A minibinder against YbeY, one change at a time

The target is the endoribonuclease YbeY from Snodgrassella, and the binder is a minibinder of 72 residues.

Target sequence: MKVAKKKPVLQHLNQVFSLNVDNRSSANHIPVLNQWRQWIWQTCKNSYKRANIAILLCDEEEARQFNHDFRHKDYATNVLSFALNEGENMYLPDSGGLNGDLIFCPQVIEKEAMAQHKPLIAHYAHLTVHGTLHLMGYDHIDDEEAEIMEALEIRILHQLGYANPYTQDEY

Starting binder sequence: MKLTAEEREEIYEAYEEFRSSGGGFSFALNFIRQYRFAKEFIEEVKESSDDEELVEDLTRFLMEFALVRARA

Co-folded model of the target and the binder:
Amino acid sequence: MKVAKKKPVLQHLNQVFSLNVDNRSSANHIPVLNQWRQWIWQTCKNSYKRANIAILLCDEEEARQFNHDFRHKDYATNVLSFALNEGENMYLPDSGGLNGDLIFCPQVIEKEAMAQHKPLIAHYAHLTVHGTLHLMGYDHIDDEEAEIMEALEIRILHQLGYANPYTQDEY
Amino acid sequence: MKLTAEEREEIYEAYEEFRSSGGGFSFALNFIRQYRFAKEFIEEVKESSDDEELVEDLTRFLMEFALVRARA
């Protein structure tokens, strides 16, 4: 065991939470790394001691292709979650952590935020919490599951300083 | 889009692990990155080779990615 040097709090989080963000989109107004980190970690930290997450941002054509390839839907969606802990025949380097990929389509997200009169960053925060809950195994196939997942989203977003995303209030 | 030498090496290593382990392989991070590389690698082999057996093996490797459940 190495004699440890004192590590800053940020370096400790880096030891337990690995996050990579790859922006392949044409979008100019996307969250910064620290925003992604805070949203994801707030969502999973009480259930997981470690997390390994990759984020890809891509334009509508590529987002449509992913949604077609993995969900058999022929449209670009706002966020896709790939829960690697659930993969059959996968050997995860860190099976005790939360492992997954999130794909975001900024074009869809920007259109939704505008149409719903929401701040763009608040909409990203909601979709990131939503996608991370999917990585953790939450779903919304039926009304009961949807109520549970939505309640968690509201609570986590409140802890992050964001309004309830399911209100009909305009911004 | 053409793979760089580093990207090709990365996906070669993942494919070799898949082949040698009887159909399992590990994702360190960047599952979608590897999926993108695998798709491009298959197209490269199709363009530069008549090795139908390799294309079939790589296609089988690519289909393992589709076993991962995606949610929206």

Every structure and every effect in this talk was computed from models of the interface, and none was measured in an experiment.

Round one is A72M, at the binder's last residue, in its C-terminal loop. Carrying A72M, the binder is predicted to attach to the target far less firmly. In the template, which for now is the starting design, A72 rests against the target's R71, and its backbone hydrogen-bonds to the target's H134 and H140. With methionine there, the model no longer settles on a reliable placement, so we can't read off new contacts. A likely reason is size: methionine is much bulkier than alanine. The template stays as it was.

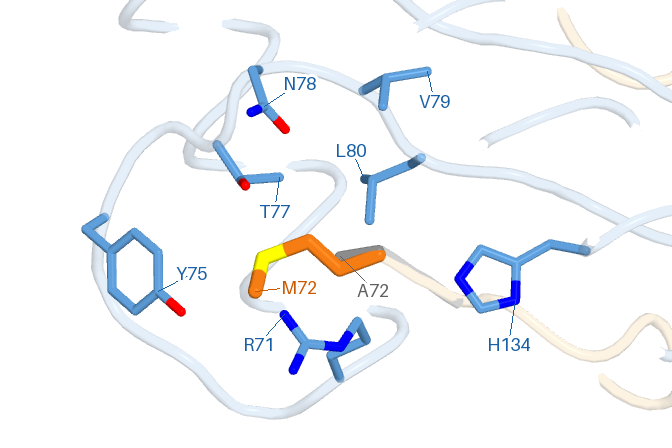
Close-up of A72M, with the old side chain in gray, the new one in orange and target residues, including R71 and H134, in blue. These views use one predicted model apiece and draw its polar contacts as dashes; some don't hold up in repeat predictions, and the text doesn't count them.

Round two is F27V + N30Y, both in the loop before the binder's second helix. Basically, F27V + N30Y is predicted to push binding sharply downward. Before the change, F27 sits against the target's M90, while N30 only grazes N20, A54 and D101. Afterwards the pose is too uncertain to interpret. Valine is smaller than phenylalanine and tyrosine much larger than asparagine, so either misfit could be to blame, and this round can't separate them. The template is unchanged.

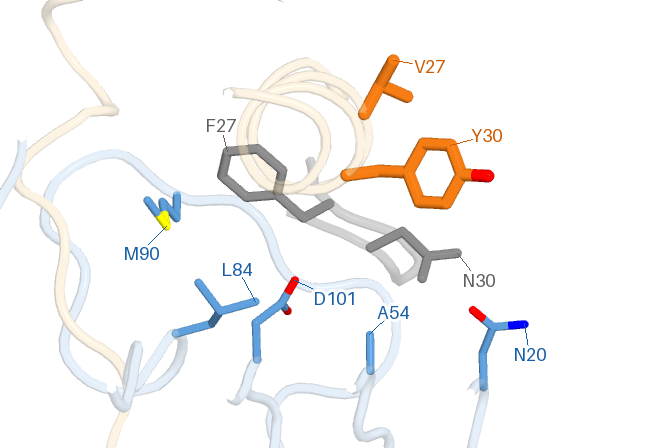
Close-up of F27V and N30Y, with the variant laid onto the earlier design's pose, near target residues N20, A54, L84, M90 and D101.

Round three is A70L + R71A, neighbors in the C-terminal loop. In the A70L + R71A variant, recognition of the target is expected to be much poorer. The template's A70 nestles against the target's F70, R71 and F82. Its R71 forms salt bridges with the target's E86 and D139, leans on H134, and shares a backbone-to-backbone hydrogen bond with S81. The variant has no trustworthy pose. Alanine carries no charge to offer E86 and D139, which may explain much of the loss, but the larger leucine next door came along too. We keep the old template.

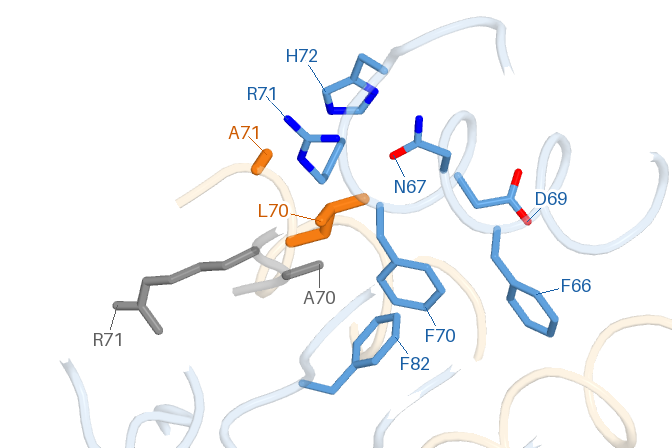
Close-up of A70L and R71A, with the variant laid onto the earlier design's pose, near target residues F66, F70, R71 and F82.

Round four is L67Y + A70N, the first near the end of the third helix, the second in the loop after it. Annotation for the binder: L67Y + A70N is predicted to make it bind the target far worse. L67 has no lasting contact with the target, whereas A70 lies against F70, R71 and F82. The new arrangement can't be modelled with confidence. Asparagine is polar, and probably a poorer match for those two phenylalanines, though L67Y may also contribute. Nothing is carried forward.

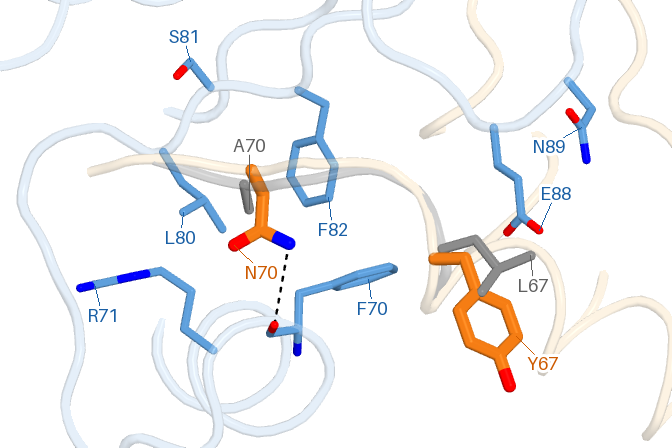
Close-up of L67Y and A70N, near target residues F70, R71, F82 and N89.

Round five is R71E, a single change in the C-terminal loop. Against the target, the R71E variant is modelled to perform far worse than the template. We have met this arginine: it bridges to the target's E86 and D139. Glutamate reverses the charge, so it would presumably repel the acids that arginine attracts. The model gives no dependable position for the variant, so that remains an inference. The template keeps R71.

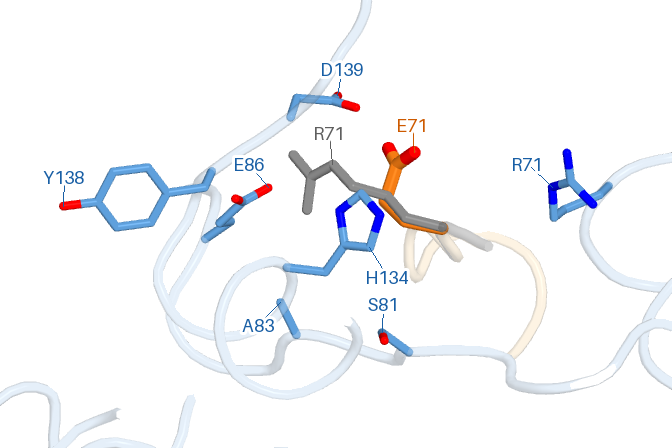
Close-up of R71E, near target residues S81, E86, H134 and D139.

Round six is Y35E, in the binder's second helix. Carrying Y35E, the binder is predicted to attach to the target far less firmly. The template's Y35 lies against the target's F66, D69 and F70, and hydrogen-bonds to D69. The variant's pose can't be trusted. Glutamate gives up the aromatic ring that suits the phenylalanines and brings a negative charge toward D69, which is a plausible cause of the drop. Y35 stays in the template.

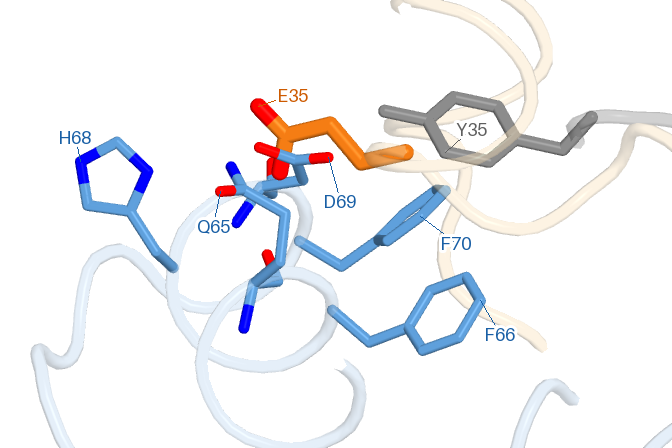
Close-up of Y35E, with the variant laid onto the earlier design's pose, near target residues F66, D69 and F70.

Round seven returns to the C-terminal loop with R71L. Basically, R71L is predicted to push binding sharply downward. Leucine is a fair-sized side chain, but an uncharged one, so the salt bridges to the target's E86 and D139 can't form. Again no firm pose emerges. Taken with R71E, which was also tested alone, this suggests that position 71 needs a positive charge, and that nonpolar bulk doesn't replace it. The template is still the starting design.

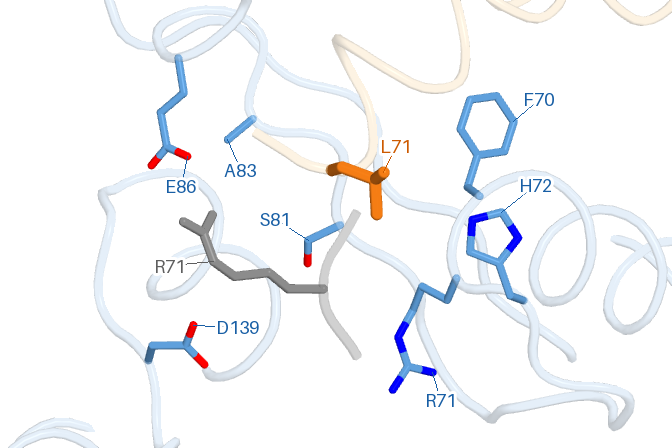
Close-up of R71L, with the variant laid onto the earlier design's pose, near target residues F70, S81, E86 and D139.

Round eight is K39L + E64T, one in the second helix and one in the third. In the K39L + E64T variant, recognition of the target is expected to be much poorer. K39 makes a salt bridge with the target's D69, while E64 merely brushes N89. The variant's placement is left unresolved. Leucine can't pair with D69, so losing that bridge is the likelier culprit, but E64T was never tried by itself. Both changes are dropped.

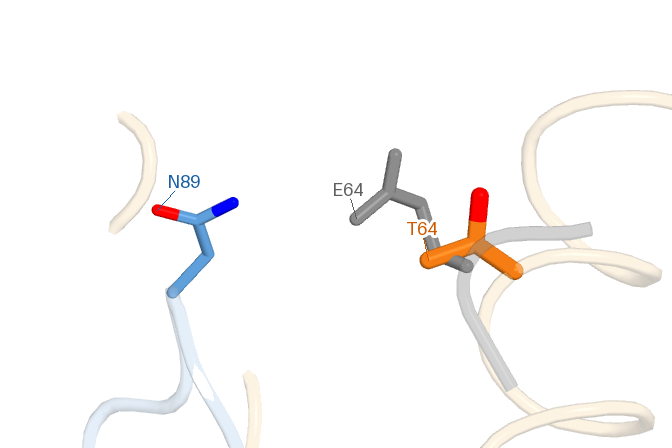
Close-up of E64T, with the variant laid onto the earlier design's pose, near target residue N89.

Round nine is A66Q, in the third helix. Annotation for the binder: A66Q is predicted to make it bind the target better. The old alanine just skims the target's F70, whereas glutamine lies properly against it. The simplest reading is reach: the longer side chain covers more of the phenylalanine. It was the only change, so the gain belongs to it. A66Q is carried forward, and the template now has Q66.

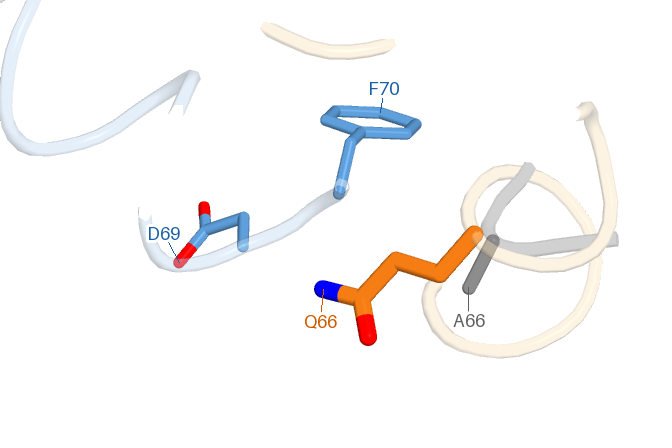
Close-up of A66Q, near target residues D69 and F70.

Round ten is G24K + F65M, in the loop after the first helix and in the third helix. Against the target, the G24K + F65M variant is modelled to perform better than the template. G24 only grazed the target's N89 and Y91, while K24 now rests against N89. Its neighbor F25 also gains contact with N89, including a backbone-to-backbone hydrogen bond. M65 touches F70 as lightly as F65 did, and Q66 loses its own hold on F70. The new contacts around N89 may outweigh that loss, but the two changes can't be scored apart. Both join the template.

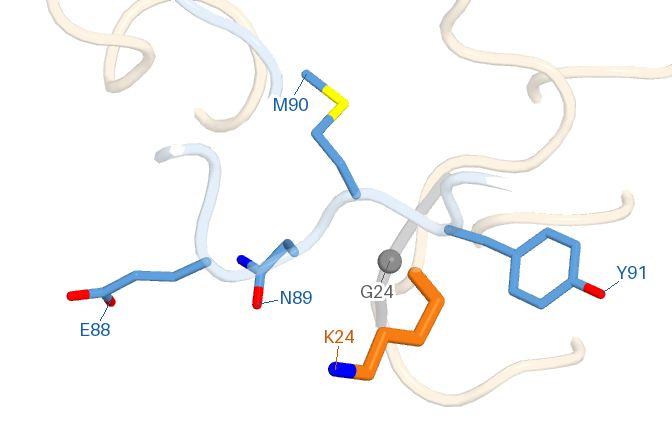
Close-up of G24K, near target residues E88, N89, M90 and Y91.

Round eleven is S26T + Y35H, in the same loop and in the second helix. Carrying S26T + Y35H, the binder is predicted to attach to the target far less firmly. S26 makes slight contact with the target's Y91. Y35 does more, lying against F66, D69 and F70 and hydrogen-bonding to D69. The variant yields no reliable pose. Histidine is aromatic too, but smaller and more polar than tyrosine, so it may cover the phenylalanines less well. S26T can't be ruled out as a contributor. The template keeps S26 and Y35.

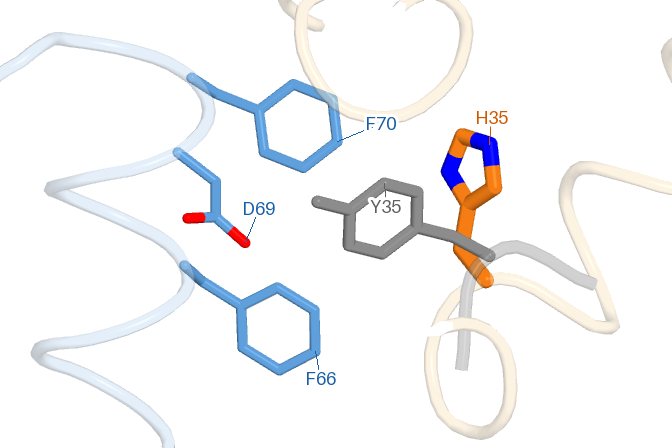
Close-up of Y35H, with the variant laid onto the earlier design's pose, near target residues F66, D69 and F70.

Round twelve is F27P + M63E, in the loop before the second helix and in the third helix. Basically, F27P + M63E is predicted to push binding upward. In the current template F27 only skims the target's Y91. P27 instead sits against L84, a match of two nonpolar side chains that may help. The price is at F25, which loses its hydrogen bond and its contacts with N89 and M90. Position 63 has no steady target contact before or after, so the contacts can't say what M63E contributes. Both changes are carried forward.

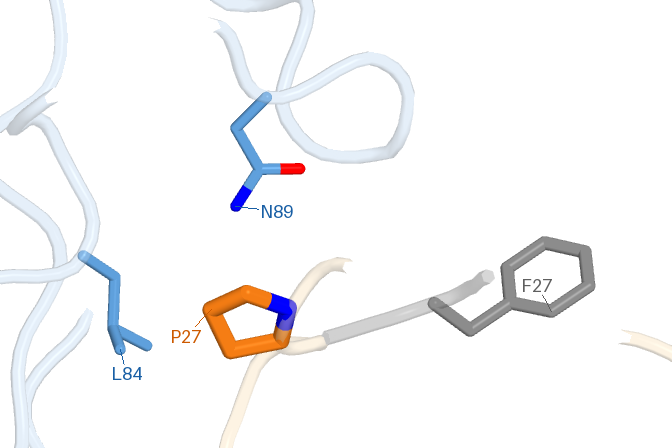
Close-up of F27P, with the old binder laid onto the new pose, near target residues L84 and N89.

Round thirteen is L29K + R36Y, in the loop and in the second helix. In the L29K + R36Y variant, recognition of the target is expected to be poorer. The template's L29 sits against the target's N52 and N99, and K29 has no steady contact at all. N30 also loses A54. R36 has a salt bridge with E62 but lies near the like-charged R24. Y36 stays busy there, touching R24, L56, E62 and F66 and hydrogen-bonding to E62. The lost contacts in the loop look the likelier cause, though the pair isn't separated. The template stays put.

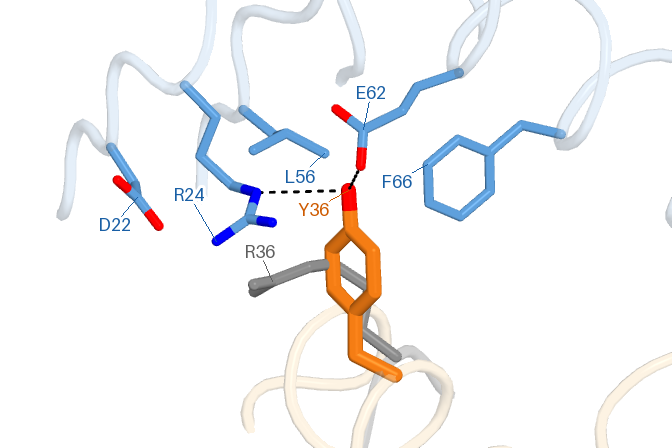
Close-up of R36Y, near target residues D22, R24, L56, E62 and F66.

Round fourteen is S21N + S49G, at the end of the first helix and in a loop. Annotation for the binder: S21N + S49G is predicted to make it bind the target worse. Neither position has a steady target contact, before or after. The differences lie elsewhere: K24 gains N89 and Y91, and F25 regains its backbone hydrogen bond with N89, but L29 loses N52 and N99, and N30 loses A54. Why two distant changes go with this shift, the contacts don't tell us. Neither is kept.

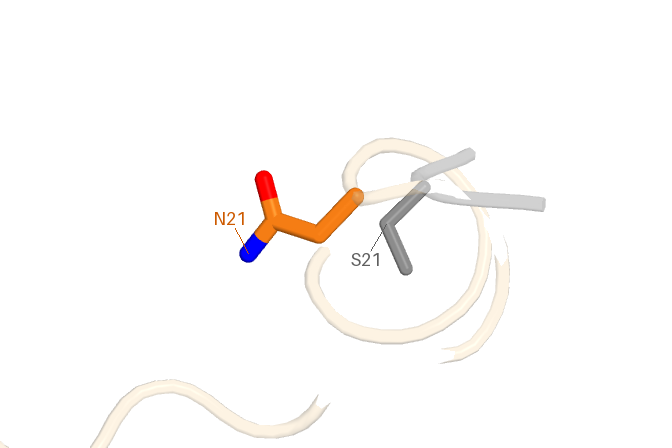
Close-up of S21N, with the old binder laid onto the new pose and no target residue near enough to be drawn.

Round fifteen is P27I, alone, in the loop before the second helix. Against the target, the P27I variant is modelled to perform worse than the template. P27 rests against the target's L84, while I27 turns to Y91 and P93. K24 and F25 pick up contacts with N89, yet L29 loses both N52 and N99. That lost L29 contact may cost more than the gains bring. P27 stays.

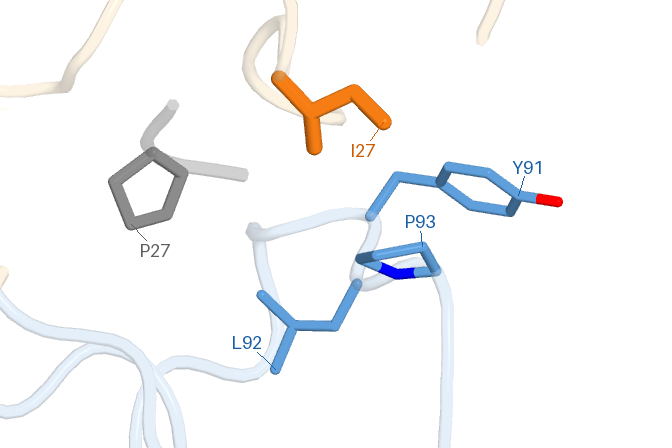
Close-up of P27I, with the old binder laid onto the new pose, near target residues Y91, L92 and P93.

Round sixteen is P27L + K39R, in that loop and in the second helix. Carrying P27L + K39R, the binder is predicted to attach to the target less firmly. On contacts alone this is a surprise. L27 keeps L84 and adds N99. R39 keeps the salt bridge with D69 and adds Q65. F25 regains N89 and M90. Nothing listed as lost explains the result, so we leave it unexplained. The template is not altered.

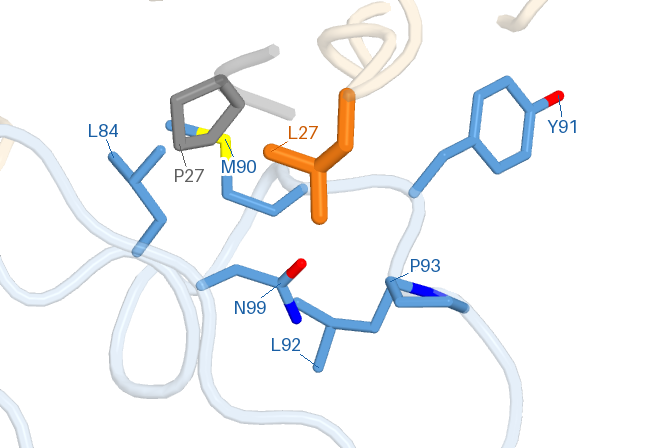
Close-up of P27L, with the old binder laid onto the new pose, near target residues L84, M90, Y91, P93 and N99.

That was the last round. The best design is the template from round twelve, carrying G24K, F27P, M63E, F65M and A66Q, and it is predicted to bind far better than the starting design.

Final binder sequence: MKLTAEEREEIYEAYEEFRSSGGKFSPALNFIRQYRFAKEFIEEVKESSDDEELVEDLTRFLEEMQLVRARA

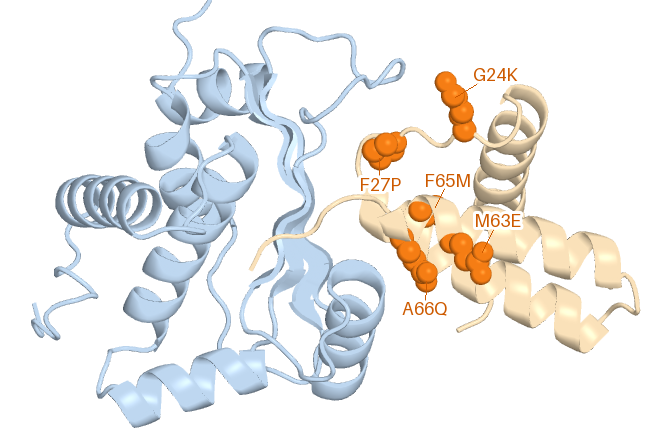
The whole final complex, with the target in pale blue, the binder in pale orange and the side chains that differ from the start as orange spheres.

So what does this target want from a binder, as far as the predictions go? First, a positive charge at position 71, facing the target's E86 and D139. Glutamate and leucine each fail there alone, and alanine fails in company. Position 39 also favors a positive charge, for D69. Lysine is the best seen, and arginine keeps the bridge but came in a weaker pair.

Second, tyrosine at position 35, against F66, D69 and F70. Glutamate alone is heavily penalized, and histidine fares as badly alongside S26T. Beside it, F31 and I32 present nonpolar side chains to a greasy patch including F70, F82 and L84, and their backbones hydrogen-bond to D101. Neither was varied, so their importance is inferred from contacts alone.

Third, small residues at the C-terminal end. A72 does not tolerate methionine, and A70 did poorly as leucine or asparagine, though always with a partner change.

Fourth, care in the loop from 24 to 30. Proline is the best seen at 27, and isoleucine is worse there by itself. Leucine at 29 seems worth keeping for N52 and N99, and lysine at 24 came with a gain. At 66, glutamine beats alanine on its own evidence.

What to avoid, then, is negative charge near the target's acids, bulk at the tight C-terminal end, and the assumption that more contacts mean a better binder. Positions that never touch the target aren't automatically free to change, either. All of this is what the models favor, and whether any of these designs truly binds is still unknown.